# Reshaping a minibinder's interface with a pyridoxamine 5'-phosphate oxidase domain

The starting design is a helical minibinder of 72 residues that sits across the surface loops and a neighbouring helix of its target, a pyridoxamine 5'-phosphate oxidase N-terminal domain-containing protein.

Target sequence: MVLISQEMKEMVTQNQCFIATVDSNGVPSVAPKGSTTVLDDNTIAFAEIVGKKTYNNIQNNHNVAVVVADRNSLAGYRFCGNAELVTSGPVYDLFCENLHRLRLPDPLAVVKINVKEIYDMSIKNPGGKIA

Starting design: SKEEELRERAKKAVKKALEGWDDDFEIIVDNVLENFDVRNIEKIEEKLKKLWNTSFVETFMKALEEVLEESE

Backbone model:
Amino acid sequence: MVLISQEMKEMVTQNQCFIATVDSNGVPSVAPKGSTTVLDDNTIAFAEIVGKKTYNNIQNNHNVAVVVADRNSLAGYRFCGNAELVTSGPVYDLFCENLHRLRLPDPLAVVKINVKEIYDMSIKNPGGKIA
Amino acid sequence: SKEEELRERAKKAVKKALEGWDDDFEIIVDNVLENFDVRNIEKIEEKLKKLWNTSFVETFMKALEEVLEESE
Repeated sequence: MVLISQEMKEMVTQNQCFIATVDSNGVPSVAPKGSTTVLDDNTIAFAEIVGKKTYNNIQNNHNVAVVVADRNSLAGYRFCGNAELVTSGPVYDLFCENLHRLRLPDPLAVVKINVKEIYDMSIKNPGGKIA
Repeated sequence: SKEEELRERAKKAVKKALEGWDDDFEIIVDNVLENFDVRNIEKIEEKLKKLWNTSFVETFMKALEEVLEESE
């Protein structure tokens, strides 16, 4: 069972996450998602407000990776897992509430990622699987 | 008006700073700066922190504050 640590959660909260997806032909895309957050011990989520390349890729291929790094400490993590596009329920409602406080519309979807593997990307253990 | 001009300058500057930080940046900047007093930076920052990471929020606020300083 994968466990997202408090250190990983803090890094995600403080730093920019990049989301890797692929289209139906295997063409990769990497996009920045500033609303990326850890929901629980094995779940990461972010909002797709408009729904661009990342949203379209996930509709056709649910395999995703998330990378976060802190250039000051040269630390980072790669989370690999499966994405689900969520348009109702408690997680969706929470994102809608937070977006509405800023007068932003409901997102097209919230992307929920079930994390299956975690890799250490720090210079001390580069590429090492840690969960 | 002067307020409308400030708002449009702020939108342009903040969008330029946020390009590459969240690919929904245009809608985020437009809605926040249209619906809140651009000078109430504490309120804007507080609300952004509820959903976006620290680096995104800092980048947004730095660009906004620079515009406000230029308008003094």

Binder residues 21–24 and 52–55 form a web of hydrogen bonds, mostly to the target's backbone. The binder's second and third helices cover a largely nonpolar target patch that includes Ile49, Val50, Leu102 and Leu104.

All structures here are computed, and every binding outcome is a prediction drawn from a modelled interface, not a measurement. Each step makes substitutions in the incumbent, the best design so far.

## The loops around target Gln16 and Gly34

Step 1 combines W21F and N53L. Binder Trp21 rests against target Gln16, while binder Asn53 touches target Asn15 and hydrogen-bonds to Gln16 and Gly34. The pair is predicted to be strongly deleterious, and the binder cannot be placed reliably. Leucine's inability to form side-chain hydrogen bonds may matter, but this step cannot separate the substitutions.

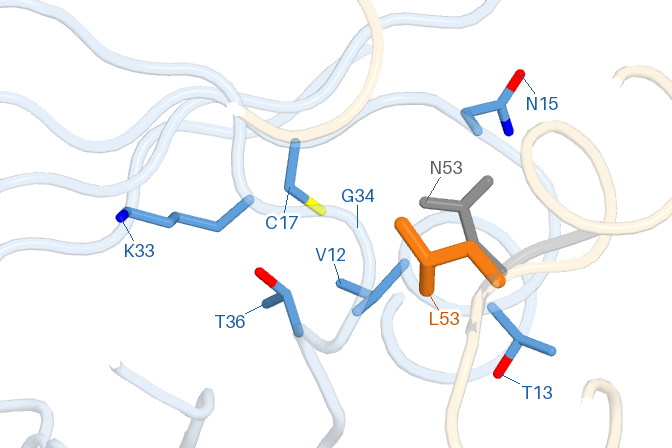
N53L near target Asn15 and Gly34, with the old side chain gray, the new one orange and target residues blue. The close-ups each come from a single predicted structure, whose polar contacts are dashed; only those that persist from model to model count as bonds in the text.

Step 2, S55A, removes a binder hydroxyl that bonds to the backbone of target Gln14. The change is predicted to be neutral and is not kept. Alanine only grazes target Gln14 and Gln16, suggesting that the serine's hydrogen bonds add little.

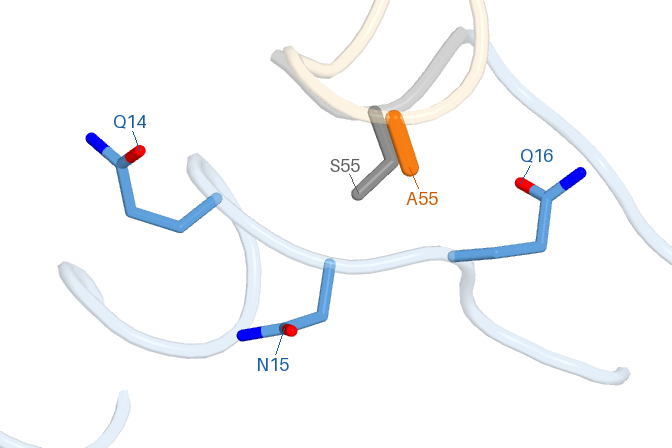
S55A beside target Gln14, Asn15 and Gln16.

Step 3 joins W21F to L51Y and N53S. Binder Trp21 and Asn53 both engage target Gln16, and binder Leu51 lies against target Ser35, Phe95, Asn98 and Leu99. The variant comes out level in the prediction, so the starting design stays. Phe21 adds a backbone bond to target Gly34, Tyr51 keeps the leucine's neighbours, and Ser53 retains only its backbone bond to Gly34. With Phe21 tolerated here, N53L becomes the likelier culprit in step 1.

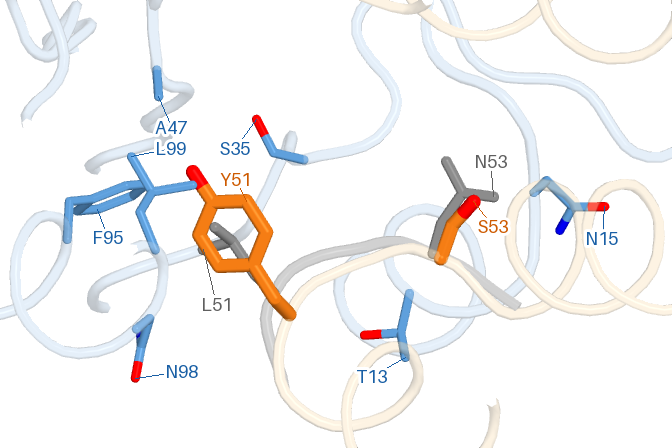
L51Y and N53S among target Asn15, Ser35, Phe95, Asn98 and Leu99.

Step 4 makes W52F, where the binder's tryptophan contacts target Gly34, Ser35, Leu99, Leu102 and Leu104. The modelled interface improves, and this becomes the incumbent. Phenylalanine gives up target Leu99 and Leu104, while binder Leu51 now reaches target Leu102. The smaller ring may let the surrounding side chains settle more comfortably.

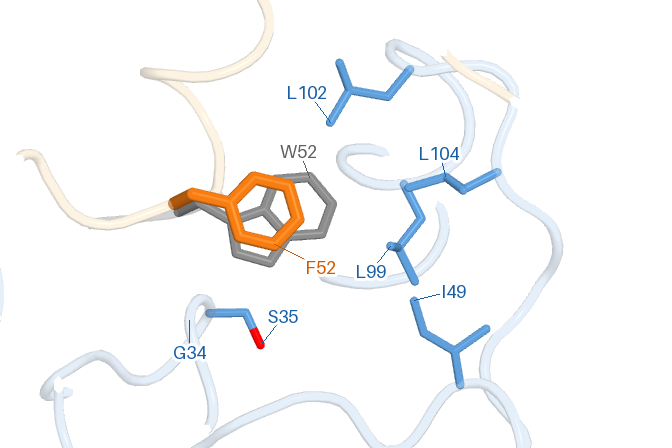
W52F amid target Gly34, Ser35, Leu99, Leu102 and Leu104.

## The acidic loop and the adjoining helices

Step 5 introduces D23R, N31F and V32E. Binder Asp23 forms a salt bridge with target Lys33, while binder Asn31 and Val32 touch target Leu104 and Leu102, respectively. The variant falls far behind in the prediction, with no dependable binding arrangement. Arginine could repel Lys33, and glutamate would put a charge against a leucine, although neither effect is isolated.

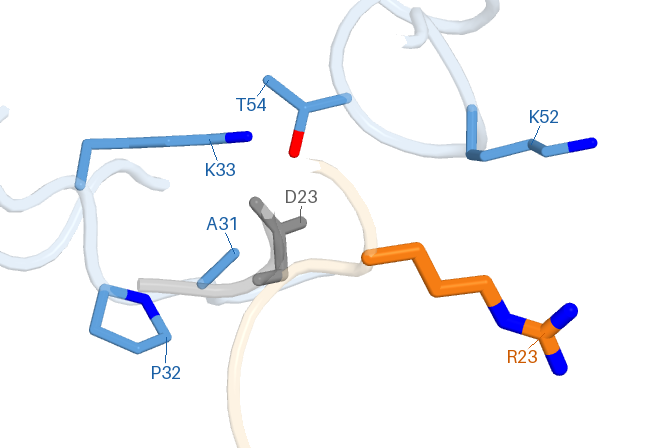
D23R near target Pro32, Lys33 and Lys52.

Step 6 brings W21Y, D24N and L51V. Binder Trp21 contacts target Gln16, and Asp24 bonds to the backbone of target Ile49 and Val50, close to Glu48. Binder Leu51 touches target Ser35, Phe95, Leu99 and Leu102. This design is predicted to bind more tightly, and all three substitutions carry forward.

Tyr21 gains a backbone bond to target Gly34, Val51 sits against target Asn98 and Leu102, and Asn24 preserves the aspartate's hydrogen bonds without its charge. Relief of repulsion from target Glu48 is plausible, but the credit belongs to the set.

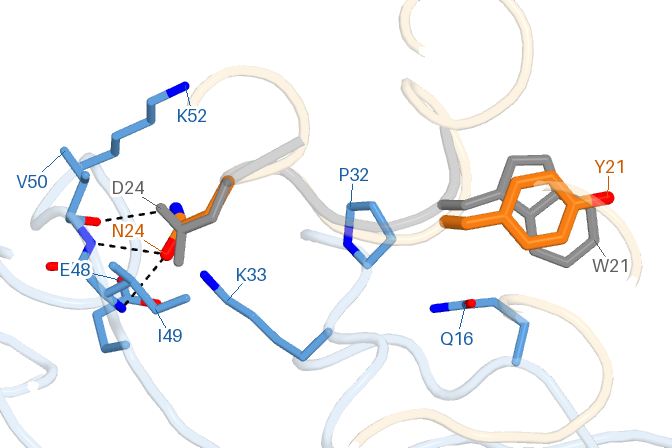
D24N and W21Y with target Gln16, Glu48, Ile49 and Val50.

Step 7 pairs D23E with F52Y. Binder Asp23 engages target Pro32, Lys33 and Lys52, and binder Phe52 meets target Gly34, Ser35 and Leu102. Predicted binding is essentially unchanged, and neither is kept. Glutamate preserves the salt bridge and adds hydrogen bonds to target Lys53 and Thr54, while tyrosine matches the old ring's contacts. Conserving charge and ring shape may count for more than adding bonds.

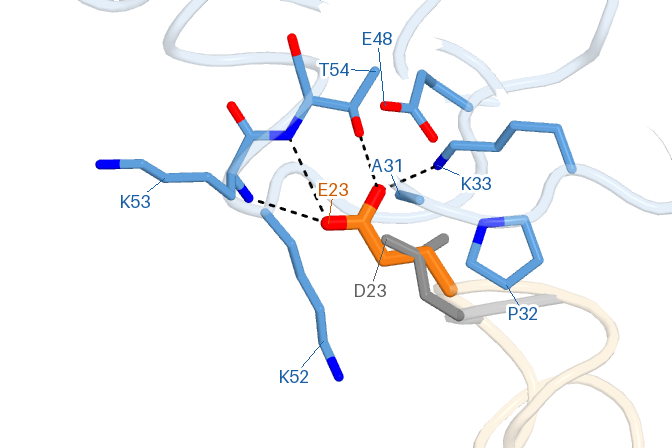
D23E among target Lys33, Glu48, Lys52, Lys53 and Thr54.

Step 8 makes I27F and F36L. Binder Ile27 lies on target Ile49, Val50 and Pro105, and binder Phe36 on target Leu102 and Arg103. Together they are expected to help, and both enter the incumbent. Phe27 extends to target Leu104, as does binder Val32, while Leu36 keeps the same partners. Fuller coverage of the nonpolar patch is a likely reason, though either substitution could be responsible.

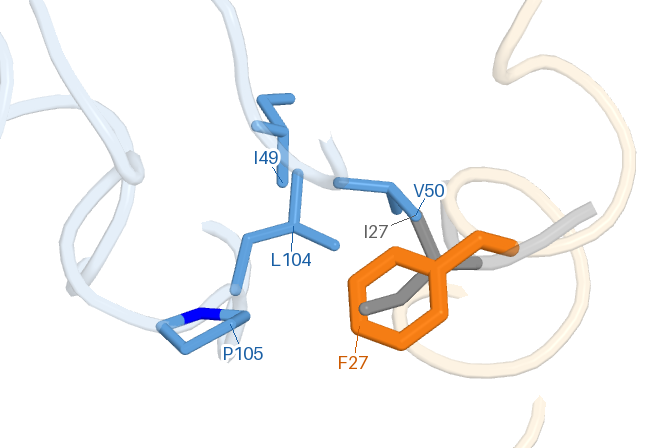
I27F against target Ile49, Val50, Leu104 and Pro105.

## Polar side chains around the interface

Step 9 tests K47L and T54N. Binder Lys47 leans on target Arg101 and Leu102, and binder Thr54 touches target Gln14 while sharing a backbone bond with Thr13. The modelled interface holds steady, leaving the incumbent in place. Both replacements keep those contacts, and Asn54 adds a hydrogen bond to target Gln14, perhaps worth little because water competes for such groups.

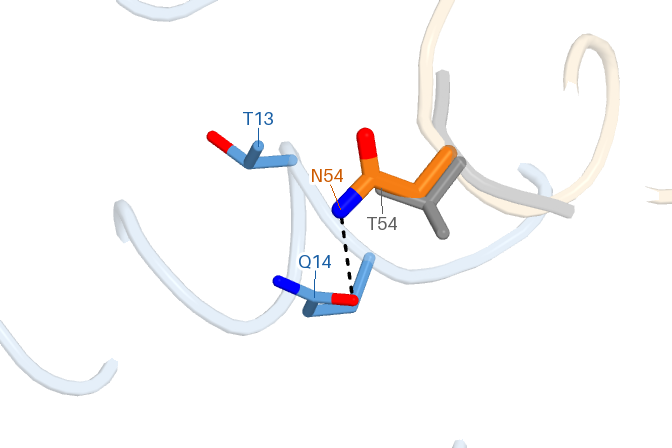
T54N beside target Thr13 and Gln14.

Step 10 combines D22N and K50R. Binder Asp22 rests on target Lys33 and Gly34, while binder Lys50 touches target Asn98 near the similarly charged Arg101. The variant is predicted to bind more weakly and is set aside. Asn22 keeps a hydrogen bond to target Gly34 but loses the packing, and Arg50 gains a backbone bond to target Asn98 while remaining near Arg101. Removing a negative charge beside Lys33 may be costly, though K50R could also contribute.

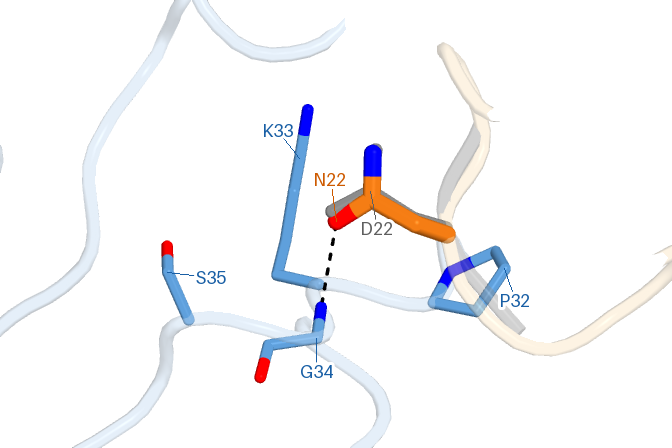
D22N alongside target Pro32, Lys33, Gly34 and Ser35.

In step 11 the substitutions are N31V and S55N. Binder Asn31 touches target Leu104, and binder Ser55 shares a backbone bond with target Gln14. The pair is predicted to be neutral, so the incumbent stands. Val31 reaches target Arg103 as well, while Asn55 trades its bond for contact with target Asn15. Small gains and losses may cancel.

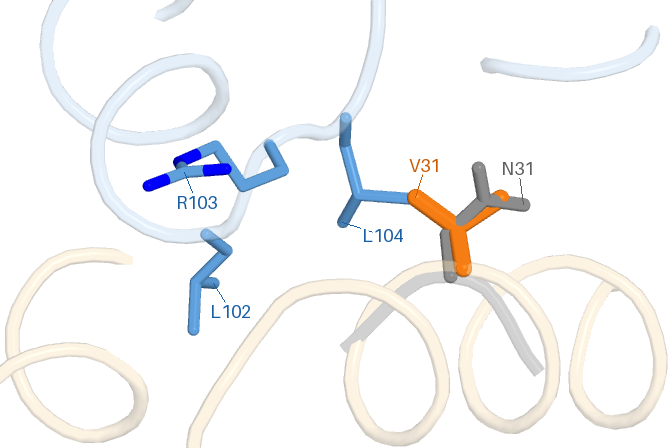
N31V next to target Leu102, Arg103 and Leu104.

Step 12 takes S55N alone, again replacing the binder serine that faces target Gln14. It comes out neither ahead nor behind in the prediction and is not adopted. This time asparagine keeps the backbone bond and adds a side-chain bond to that residue's backbone. As with alanine, the side chain here seems to matter little.

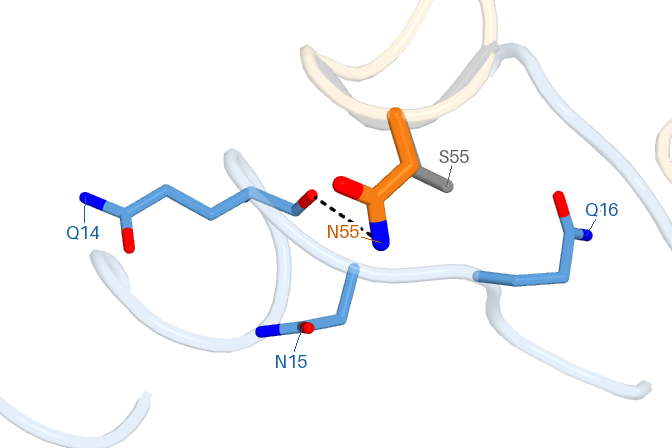
S55N near target Gln14, Asn15 and Gln16.

## The segments along the target's backbone

Step 13 introduces G20D, D23E and V51I. Binder Gly20 skims target Gln16, Phe18 and Pro32, Asp23 pairs with target Lys33, and Val51 contacts target Asn98, Leu99 and Leu102. The modelled interface deteriorates, and the set is dropped. Asp20 makes a backbone bond to target Gln16, Glu23 repeats its contacts from step 7, and Ile51 exchanges target Leu102 for Ser35 and Phe95. The contacts do not clearly explain the loss. Since Glu23 is tolerated in step 7, suspicion falls on the lost glycine flexibility or the altered packing at position 51.

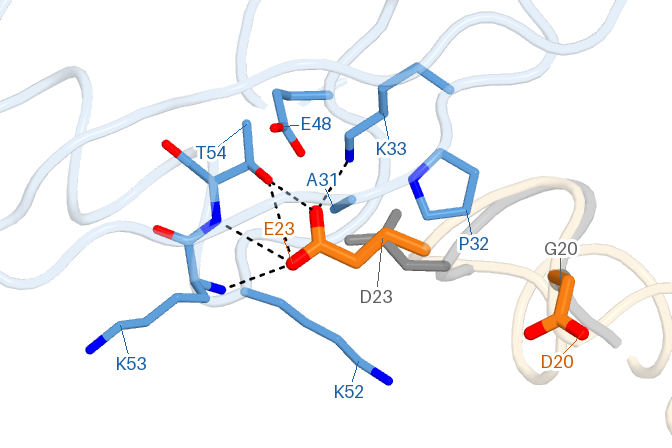
D23E and G20D with target Pro32, Lys33, Glu48 and Lys52.

Step 14 isolates T54N, at the binder threonine beside target Thr13 and Gln14. It is expected neither to help nor to hurt, and threonine stays. The extra hydrogen bond to Gln14 reappears, supporting the inference that it contributes little.

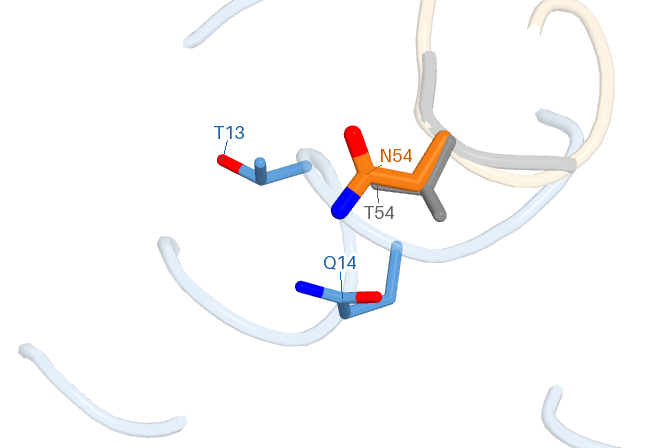
T54N facing target Thr13 and Gln14.

Step 15 makes D23K, K50R and V51L. Binder Asp23 holds the salt bridge to target Lys33, Lys50 touches target Asn98, and Val51 meets target Asn98, Leu99 and Leu102. The combination is expected to hurt severely, and no reliable complex emerges. Leucine occupies position 51 in earlier incumbents, and K50R accompanies a milder loss in step 10. Charge reversal at position 23, shared with step 5, is therefore the leading suspect.

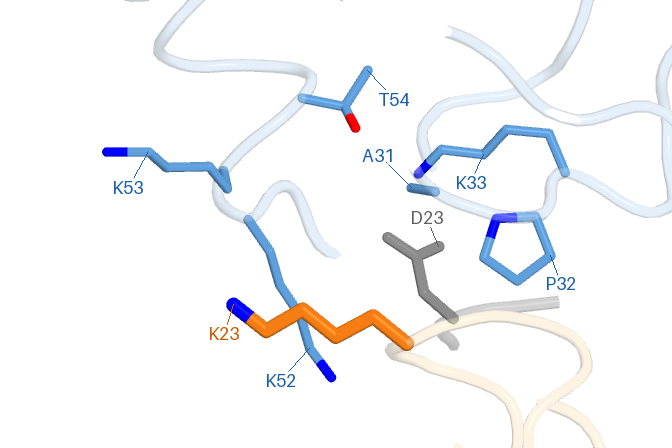
D23K, laid onto the earlier design's pose, near target Pro32, Lys33 and Lys52.

Step 16 makes N24R, where the binder's asparagine rests against target Val50. This variant is predicted to bind far more weakly, and its placement is too uncertain to assign contacts. Although arginine might seem a natural partner for target Glu48, it may be too long for the site or be repelled by target Lys33 and Lys52.

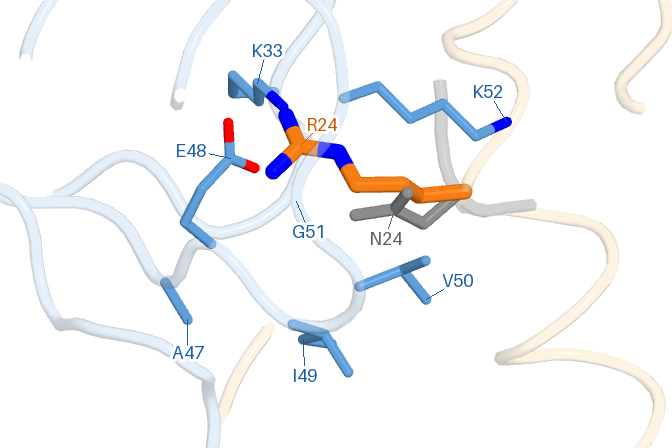
N24R, superimposed on the earlier design's pose, among target Lys33, Glu48, Val50 and Lys52.

## The interface as a whole

The best design is the incumbent from step 8, carrying W21Y, D24N, I27F, F36L, L51V and W52F. It comes out far ahead of the start in the prediction, with a confidently modelled interface.

Final design: SKEEELRERAKKAVKKALEGYDDNFEFIVDNVLENLDVRNIEKIEEKLKKVFNTSFVETFMKALEEVLEESE

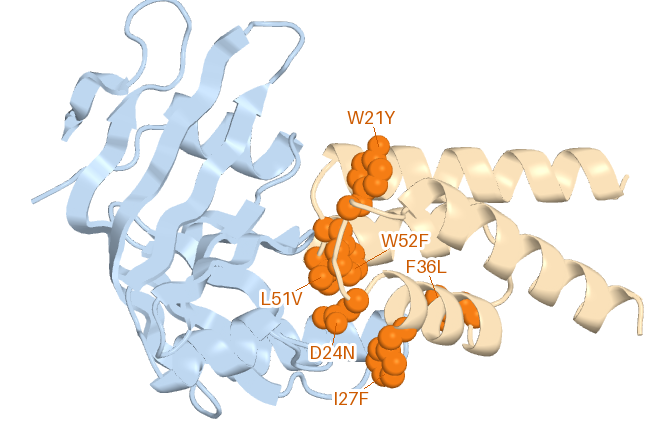
The final complex, with the target pale blue, the binder pale orange and side chains that differ from the start as orange spheres.

The predictions favor a binder that covers the target's nonpolar patch with well-fitted side chains, which need not be the largest. Phenylalanine is preferred to tryptophan at binder position 52, the only gain traced to a single substitution. Binder Phe27, Leu36 and Val51 are favored within their combinations, and Ile28, Val32 and Leu48 complete that surface.

Along the target's loops, the predictions favor compact polar side chains on the binder: an acid at 23 for target Lys33, probably aspartate at 22, asparagine at 24, and asparagine or serine at 53. Binder position 21 accommodates different aromatic rings, while 54 and 55 are indifferent to the replacements tried. The models argue most directly against arginine at 24. On the evidence of combined substitutions, they also discourage a positive charge at 23 and leucine at 53.